Interviewer: What is the target, and where does the binder sit?

Designer: It is the ATP-dependent zinc metalloprotease FtsH from Planctomycetota, possibly just one domain of it. The site is mostly helical, with a few loops, and mixes nonpolar and charged side chains.

Interviewer: The target sequence is: MNTDSSSDETKPSESADTTPDPQLIATAFHEAGHAVMAIMLGRSVEKVTITPKRMPVEGIRLGVCKIQKGKTKASRDWMEDEILILLAGMVAEESVTGRYCESGAASDLRIVRGLLRNRPGSERQLAKIEKRLLEKTVYLLDDDEHRQAIERIAKELLMKTTISGRAARHFYNMSVAS

The starting minibinder, 67 residues long, is: GLRELLEQAKGFYFQVFLLNGPAPLGVLAAYRSVVERAQALATTPREKFFLRIPDRFLRRSEAYARQ

Co-folded model of the target and the binder:
């Protein structure tokens, strides 16, 4: 508990009243997270998009990061890579919301859990693997360069709604030295 | 408390993130005040870890504004 009254508020701006819908901002970061992790792991991104309006169909996804399959070298880590990419959306989104978005995170987590159930192990063991991979996702995205890449891609999505995989790689390369 | 300061830091993060150019110095000063006060209250590694993102963005934003 903090009782320092000399911190009389300089309030954060009411940007939500005059700016993009906070949900759309969260979605942009979510999809940017997918894209950045995919690029980091050597996968090709085809496109990234967000939708400014909710569709009337139940289970509507507000954004899509389409990633090409089959480009990765054969490896026992292919499932881990998929899970890291899926978790990266919610990890990137949490950085701006302070919490995971239930609808977006639920969809990605359903896929993660489906992949994990292809492994032998108890529910408790699989939950430990999920937790470890979430922690790894946080670690991999935690440096300044990758955070800046997420921010640049998210901002471009907010401006243009859809960006190509080439554009996503361009913003990644502007932030992450190679 | 810390929870409230974290919410304030996220508000400033959004405000600055959405600008099309450098943030006004007064906004950056308020943002920095909130981050520093949150850092003073953070005691666990997890709390300190959560503050790294808004702190890093603030540092980049300050550098941009002073070009």
């Amino acid at each position: 508990m903090n009782t320092d009254s000399s911190s009389d508020e300089t309030k954060p701006s009411e940007s939500a009243d005059t700016t993009p819908d906070p949900q759309l901002i969260a979605t942009a970061f979510h999809e940017a997270g997918h894209a950045v992790m995919a690029i980091m792991l050597g996968r090709s991104v085809e496109k990234v998009t967000i939708t400014p309006k909710r569709m009337p169909v139940e289970g509507i996804r507000l954004g899509v990061c389409k990633i090409q399959k089959g480009k990765t070298k054969a490896s026992r880590d292919w499932m881990e890579d998929e899970i890291l990419i899926l978790l990266a959306g919610m990890v990137a989104e949490e950085s701006v919301t302070g919490r995971y978005c239930e609808s977006g995170a639920a969809s990605d987590l359903r896929i993660v859990r489906g992949l994990l159930r292809n492994r032998p192990g108890s529910e408790r063991q699989l939950a430990k693997i999920e937790k470890r991979l979430l922690e790894k996702t946080v670690y991999l995205l935690d440096d300044d360069e990758h955070r800046q890449a997420i921010e640049r891609i998210a901002k471009e999505l907010l401006m243009k709604t859809t960006i190509s995989g080439r554009a996503a790689r361009h913003f990644y390369n502007m932030s992450v030295a190679s | 408390g810390l929870r409230e300061l974290l919410e304030q830091a996220k508000g400033f993060y959004f405000q600055v993130f959405l600008l099309n150019g450098p943030a006004p110095l007064g906004v950056l000063a308020a943002y920095r005040s909130v981050v520093e006060r949150a850092q003073a209250l953070a005691t666990t590694p997890r709390e300190k870890f959560f503050l790294r993102i808004p702190d890093r963005f603030l540092r980049r934003s300050e550098a941009y504004a002073r070009q």

What kind of evidence is there?

Designer: All the structures and effects on binding are computed predictions, not laboratory measurements.

Interviewer: Is changing the binder's arginine 60 to asparagine neutral for binding?

Designer: No, it is predicted to be very detrimental. Arg60, in helix 3, forms salt bridges with the target's Asp144 and Glu151. The variant cannot be placed reliably, but a short, uncharged asparagine presumably replaces neither bridge.

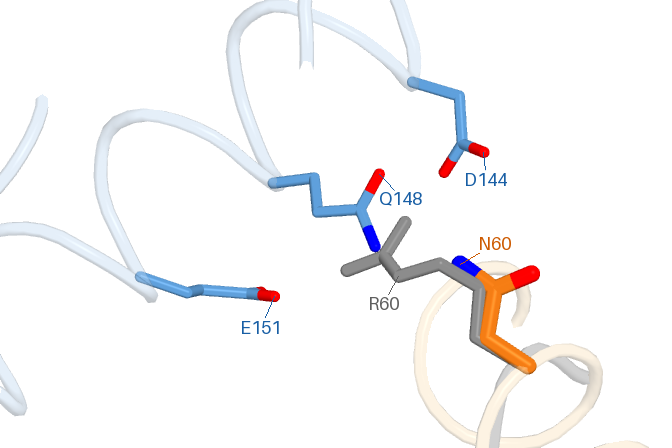
Arginine 60 to asparagine, overlaid on the earlier pose, with the old side chain gray, the new one orange, and target Asp144, Gln148 and Glu151 blue. In every panel, a dashed line is a polar contact in that particular model; the text counts only contacts that most of the models share.

Interviewer: Do tyrosine 13 to phenylalanine and glycine 26 to alanine together weaken or strengthen the grip?

Designer: They weaken the predicted grip. Tyr13, in helix 1, rests against target Phe29, Val96 and Glu151 and hydrogen-bonds to that glutamate; Gly26, in helix 2, has no stable contact. Losing the hydroxyl may matter, but the new pose is uncertain and this step cannot separate the mutations.

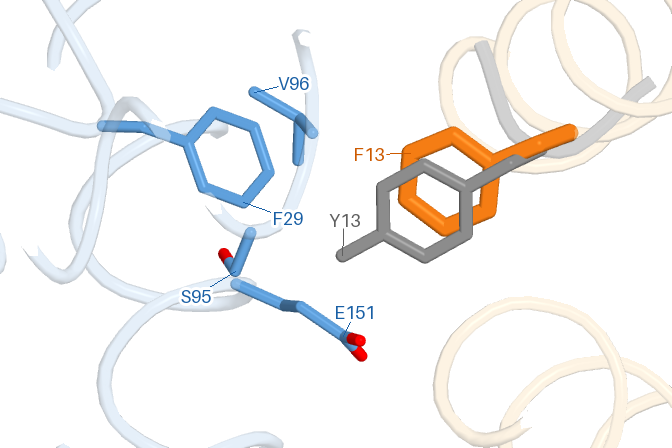
Tyrosine 13 to phenylalanine, with target Phe29, Val96 and Glu151.

Interviewer: Does phenylalanine 14 to tyrosine give better affinity than the best design so far?

Designer: No, predicted affinity is about equal. Phe14, in helix 1, touches target Ile25 and Val96, while tyrosine keeps only Ile25. The starting design stays.

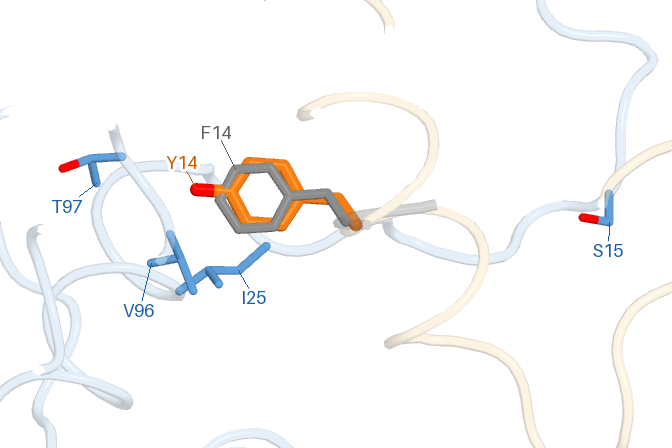
Phenylalanine 14 to tyrosine, with target Ile25 and Val96.

Interviewer: With leucine 18 to phenylalanine and arginine 52 to leucine, is the binder stronger or weaker?

Designer: Far weaker, in the prediction. Leu18 lies against target Pro20, and Arg52 pairs with target Asp142. No dependable pose emerges; added bulk, the lost charge or both could be responsible.

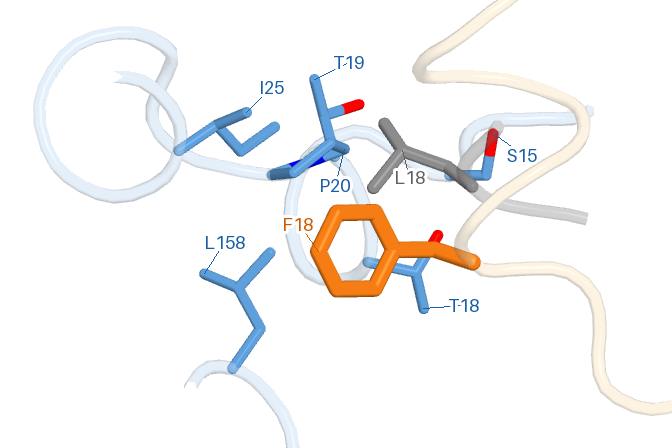
Leucine 18 to phenylalanine, with target Pro20, Ile25 and Leu158.

Interviewer: Is tyrosine 13 to phenylalanine with phenylalanine 14 to leucine a neutral change?

Designer: No, modelled binding suffers greatly, and the placement is unclear. The pair removes the hydroxyl that meets target Glu151 and the ring covering Ile25 and Val96, so both polar and nonpolar contacts may suffer.

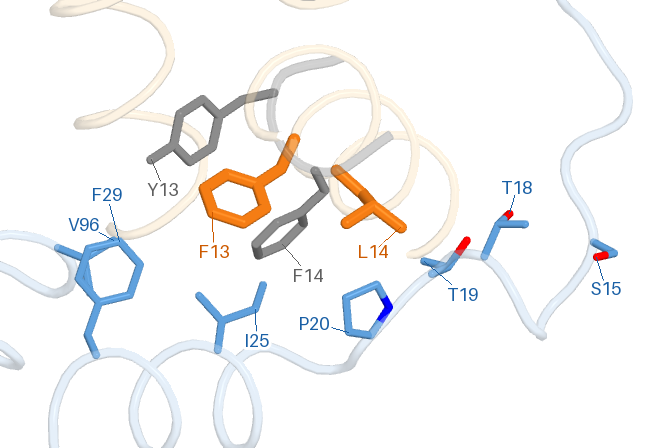
Tyrosine 13 to phenylalanine and phenylalanine 14 to leucine, with target Ile25, Phe29 and Val96.

Interviewer: Does phenylalanine 49 to arginine loosen or tighten the grip?

Designer: It tightens the predicted grip, giving the best design so far. Phe49, in helix 3, touches target Val138 and Asp142, whereas arginine finds no steady partner. The pose shifts, and binder Phe50 leaves target Glu94. A positive charge may suit this acidic neighbourhood, but the contacts don't explain the gain.

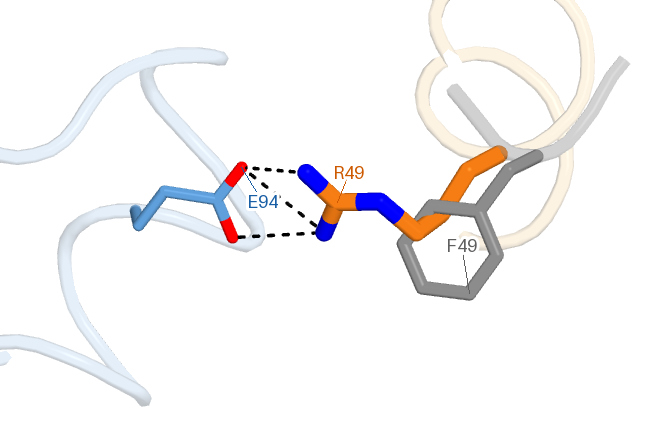
Phenylalanine 49 to arginine, with the old binder overlaid on the new pose and target Glu94.

Interviewer: Does glutamine in place of phenylalanine 17 improve affinity?

Designer: No, computed affinity is much poorer. Phe17, in helix 1, nestles among target Phe29, Glu151, Ala154, Lys155 and Leu158, and its backbone hydrogen-bonds to Lys155. The variant has no convincing pose; polar glutamine probably cannot fill that space as a ring does.

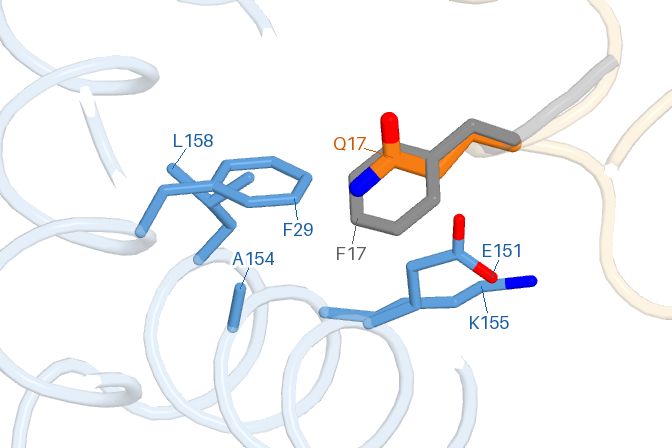
Phenylalanine 17 to glutamine, overlaid on the earlier pose, with target Phe29, Ala154 and Lys155.

Interviewer: Would asparagine 20 to aspartate make a stronger or weaker binder?

Designer: Neither; the prediction is comparable, so asparagine stays. This loop residue only grazes target Lys155 and Met159, and aspartate makes no lasting contact.

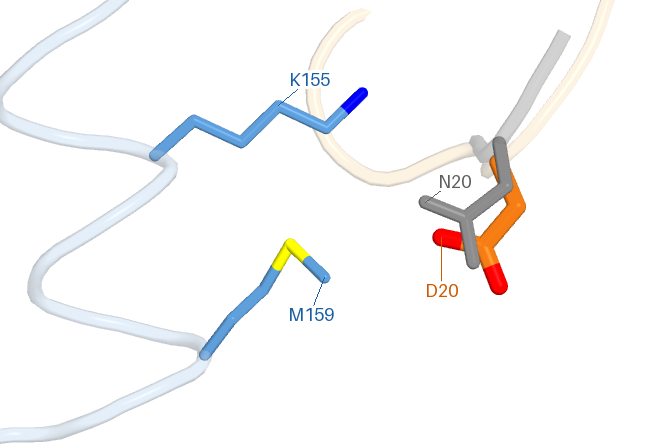
Asparagine 20 to aspartate, with target Lys155 and Met159.

Interviewer: Are leucine 19 to glycine and phenylalanine 50 to tyrosine neutral together?

Designer: No, they are predicted to be beneficial, and both carry forward. Loop position 19 keeps its backbone hydrogen bond to target Lys155. Phe50 just brushes target Gly98, and tyrosine has no regular partner, so the contacts leave the benefit unexplained.

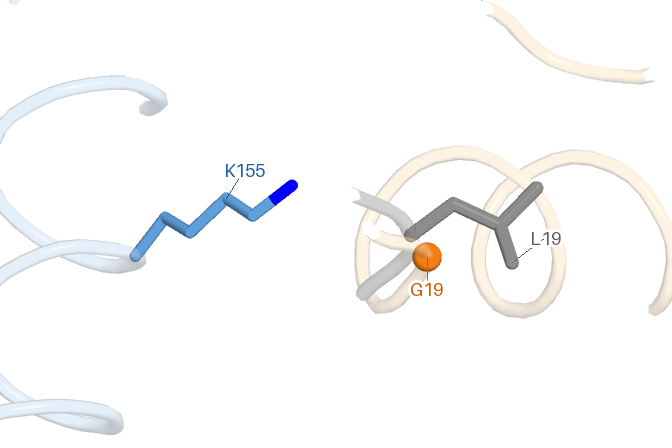
Leucine 19 to glycine, with target Lys155.

Interviewer: Does returning glycine 19 to leucine weaken or strengthen the grip?

Designer: It weakens the modelled grip, so glycine helps in this background and stays. Either residue bonds to target Lys155 through its backbone, so that contact doesn't account for the difference.

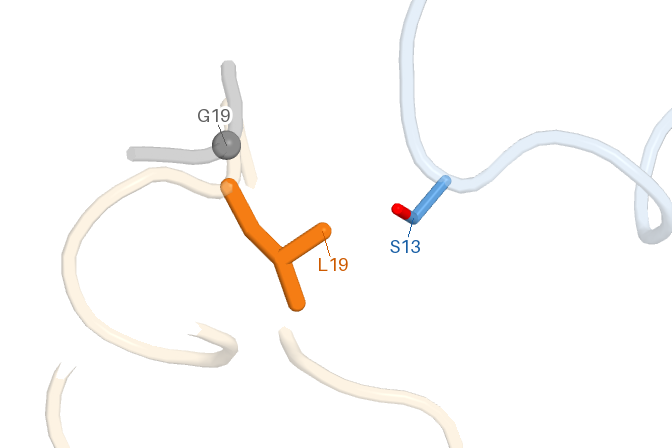
Glycine 19 to leucine, with target Ser13.

Interviewer: Does tyrosine 13 to phenylalanine alone give better affinity?

Designer: No, poorer predicted affinity. Tyr13 here hydrogen-bonds to target Arg147 and Glu151. Phenylalanine instead leans on Phe29 and Val96, while binder Arg46 gains a salt bridge to target Glu94. Those gains apparently don't repay the loss of the hydroxyl.

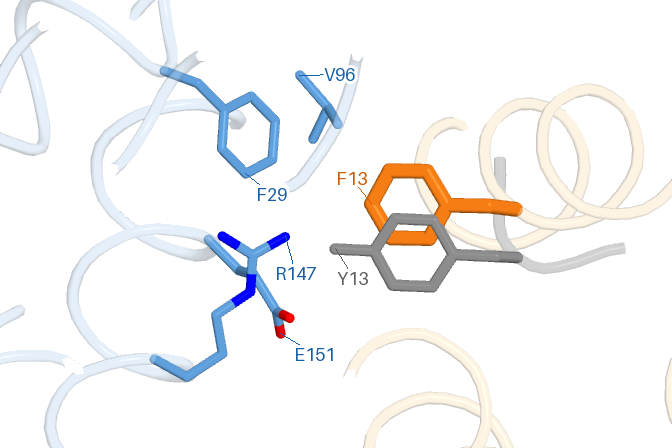
Tyrosine 13 to phenylalanine, with target Phe29, Val96, Arg147 and Glu151.

Interviewer: With asparagine 20 to aspartate and arginine 56 to threonine, is the result stronger or weaker?

Designer: Much weaker, as predicted. Position 20 has no steady contact either way, and position 56, in helix 3, still touches target Asp144. Binder Arg46 gains a bridge to target Glu94, but binder Phe57 leaves Glu151 and binder Arg60 loses its bridge to Asp144. That suggests this end of the helix sits less well.

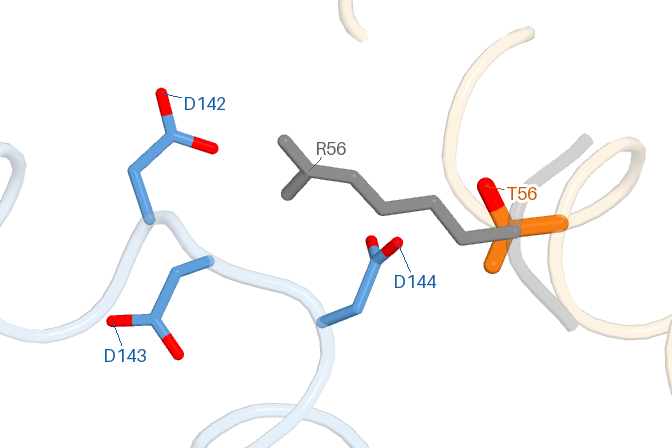
Arginine 56 to threonine, with target Asp142, Asp143 and Asp144.

Interviewer: Is arginine 3 to glutamate with asparagine 20 to aspartate neutral?

Designer: No, it is computed to be detrimental. Neither position 3, in helix 1, nor position 20 holds the target before or after. Added negative charge may be unwelcome near an acidic site, but no contact shows that.

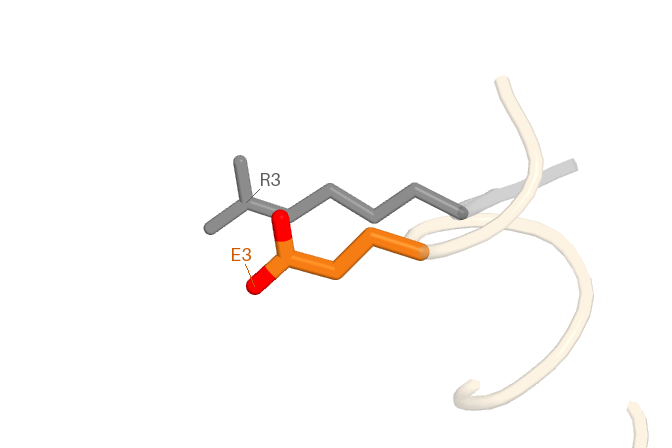
Arginine 3 to glutamate, with no target residue near enough to draw.

Interviewer: Does arginine 56 to threonine by itself loosen or tighten the grip?

Designer: Neither; the expected grip is essentially unchanged, and arginine stays. Threonine still touches target Asp144. Binder Arg60 loses its bridge to that aspartate, perhaps offset by a new hydrogen bond from binder Tyr50 to target Glu94. This mutation alone therefore doesn't explain the large drop when paired with Asp20.

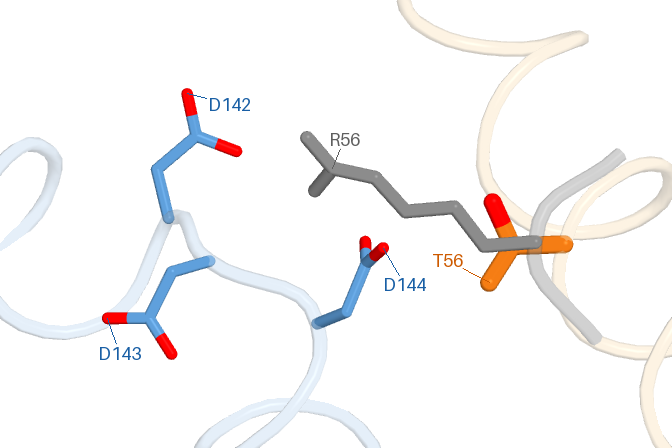
Arginine 56 to threonine, with target Asp142, Asp143 and Asp144.

Interviewer: Does proline 54 to asparagine give better affinity than the best design so far?

Designer: Yes, predicted affinity is better, and it is kept. Neither residue has a stable target contact, but proline lacks the backbone hydrogen a helix needs, so replacing it may steady helix 3. Elsewhere, binder Tyr13 trades packing against target Glu151 for Phe29 and Val96, and binder Leu18 reaches target Ile25.

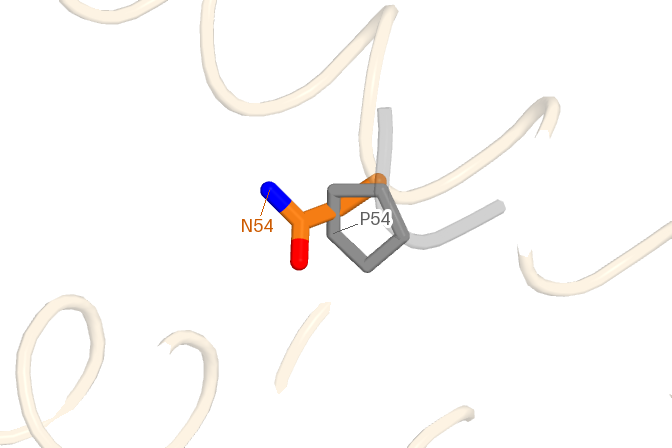
Proline 54 to asparagine, with no target residue near enough to draw.

Interviewer: Would phenylalanine 17 to aspartate make a stronger or weaker binder?

Designer: Far weaker in the model, with no trustworthy pose. The ring sits among target Phe29, Glu151, Ala154 and Lys155. Aspartate would probably forfeit that packing and put a negative charge beside Glu151.

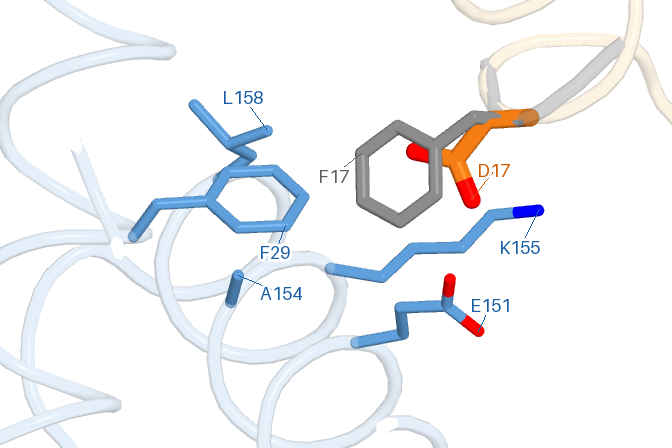
Phenylalanine 17 to aspartate, overlaid on the earlier pose, with target Phe29, Glu151 and Lys155.

Interviewer: Are glycine 19 to leucine and arginine 56 to threonine neutral together?

Designer: No, they benefit predicted binding, and both are kept. Position 19 retains its backbone bond to target Lys155. Threonine loses arginine's hydrogen bond to the target's Asp142 backbone but still touches Asp144, and binder Tyr50 gains contact with target Thr97. Neither mutation helps singly while Pro54 is present, so the pairing or the changed helix may matter.

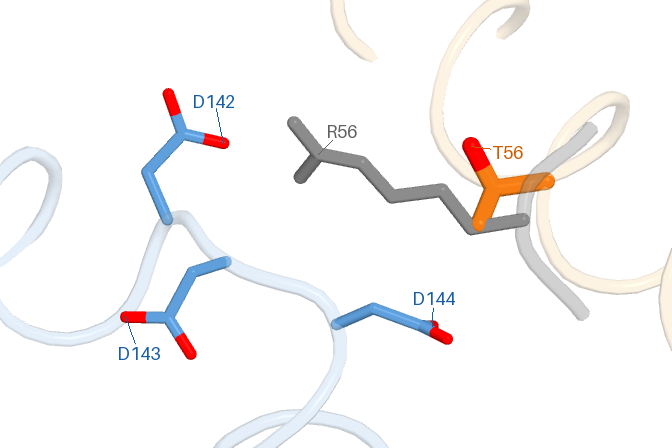
Arginine 56 to threonine, with target Asp142, Asp143 and Asp144.

Interviewer: Which design is best overall?

Designer: That last one, predicted to bind far better than the start. It differs by Arg49, Tyr50, Asn54 and Thr56, and reads: GLRELLEQAKGFYFQVFLLNGPAPLGVLAAYRSVVERAQALATTPREKRYLRINDTFLRRSEAYARQ

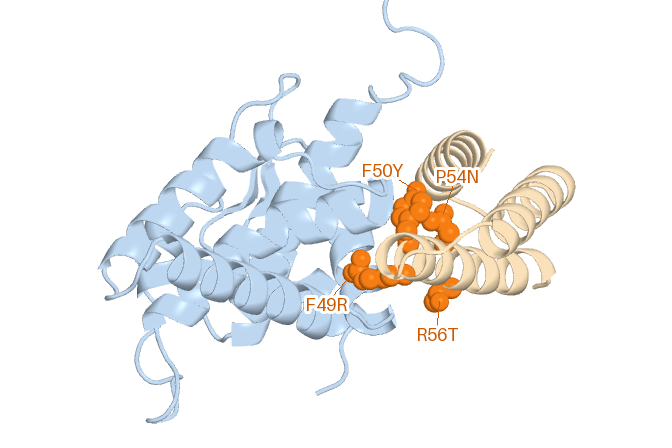
The final complex, target pale blue and binder pale orange, with side chains that differ from the start as orange spheres.

Interviewer: What does this target want from a binder?

Designer: On helix 1, the predictions favor Phe17 against target Phe29 and Ala154, and Tyr13 with its hydroxyl reaching target Arg147 and Glu151. Position 14 accepts phenylalanine or tyrosine beside target Ile25, Leu18 covers target Pro20, and the backbone at 19 meets target Lys155.

On helix 3, they favor Arg60 bridging target Asp144 and Glu151. In the final model, binder Arg46 and Arg49 both pair with target Glu94, while binder Tyr50, Ile53, Thr56 and Phe57 supply packing, though not all are examined singly.

They disfavor glutamine or aspartate at 17, losing the hydroxyl at 13 or the arginine at 60, proline at 54, and possibly extra negative charge. At 19 and 56, the preferred side chain depends on the rest of the binder.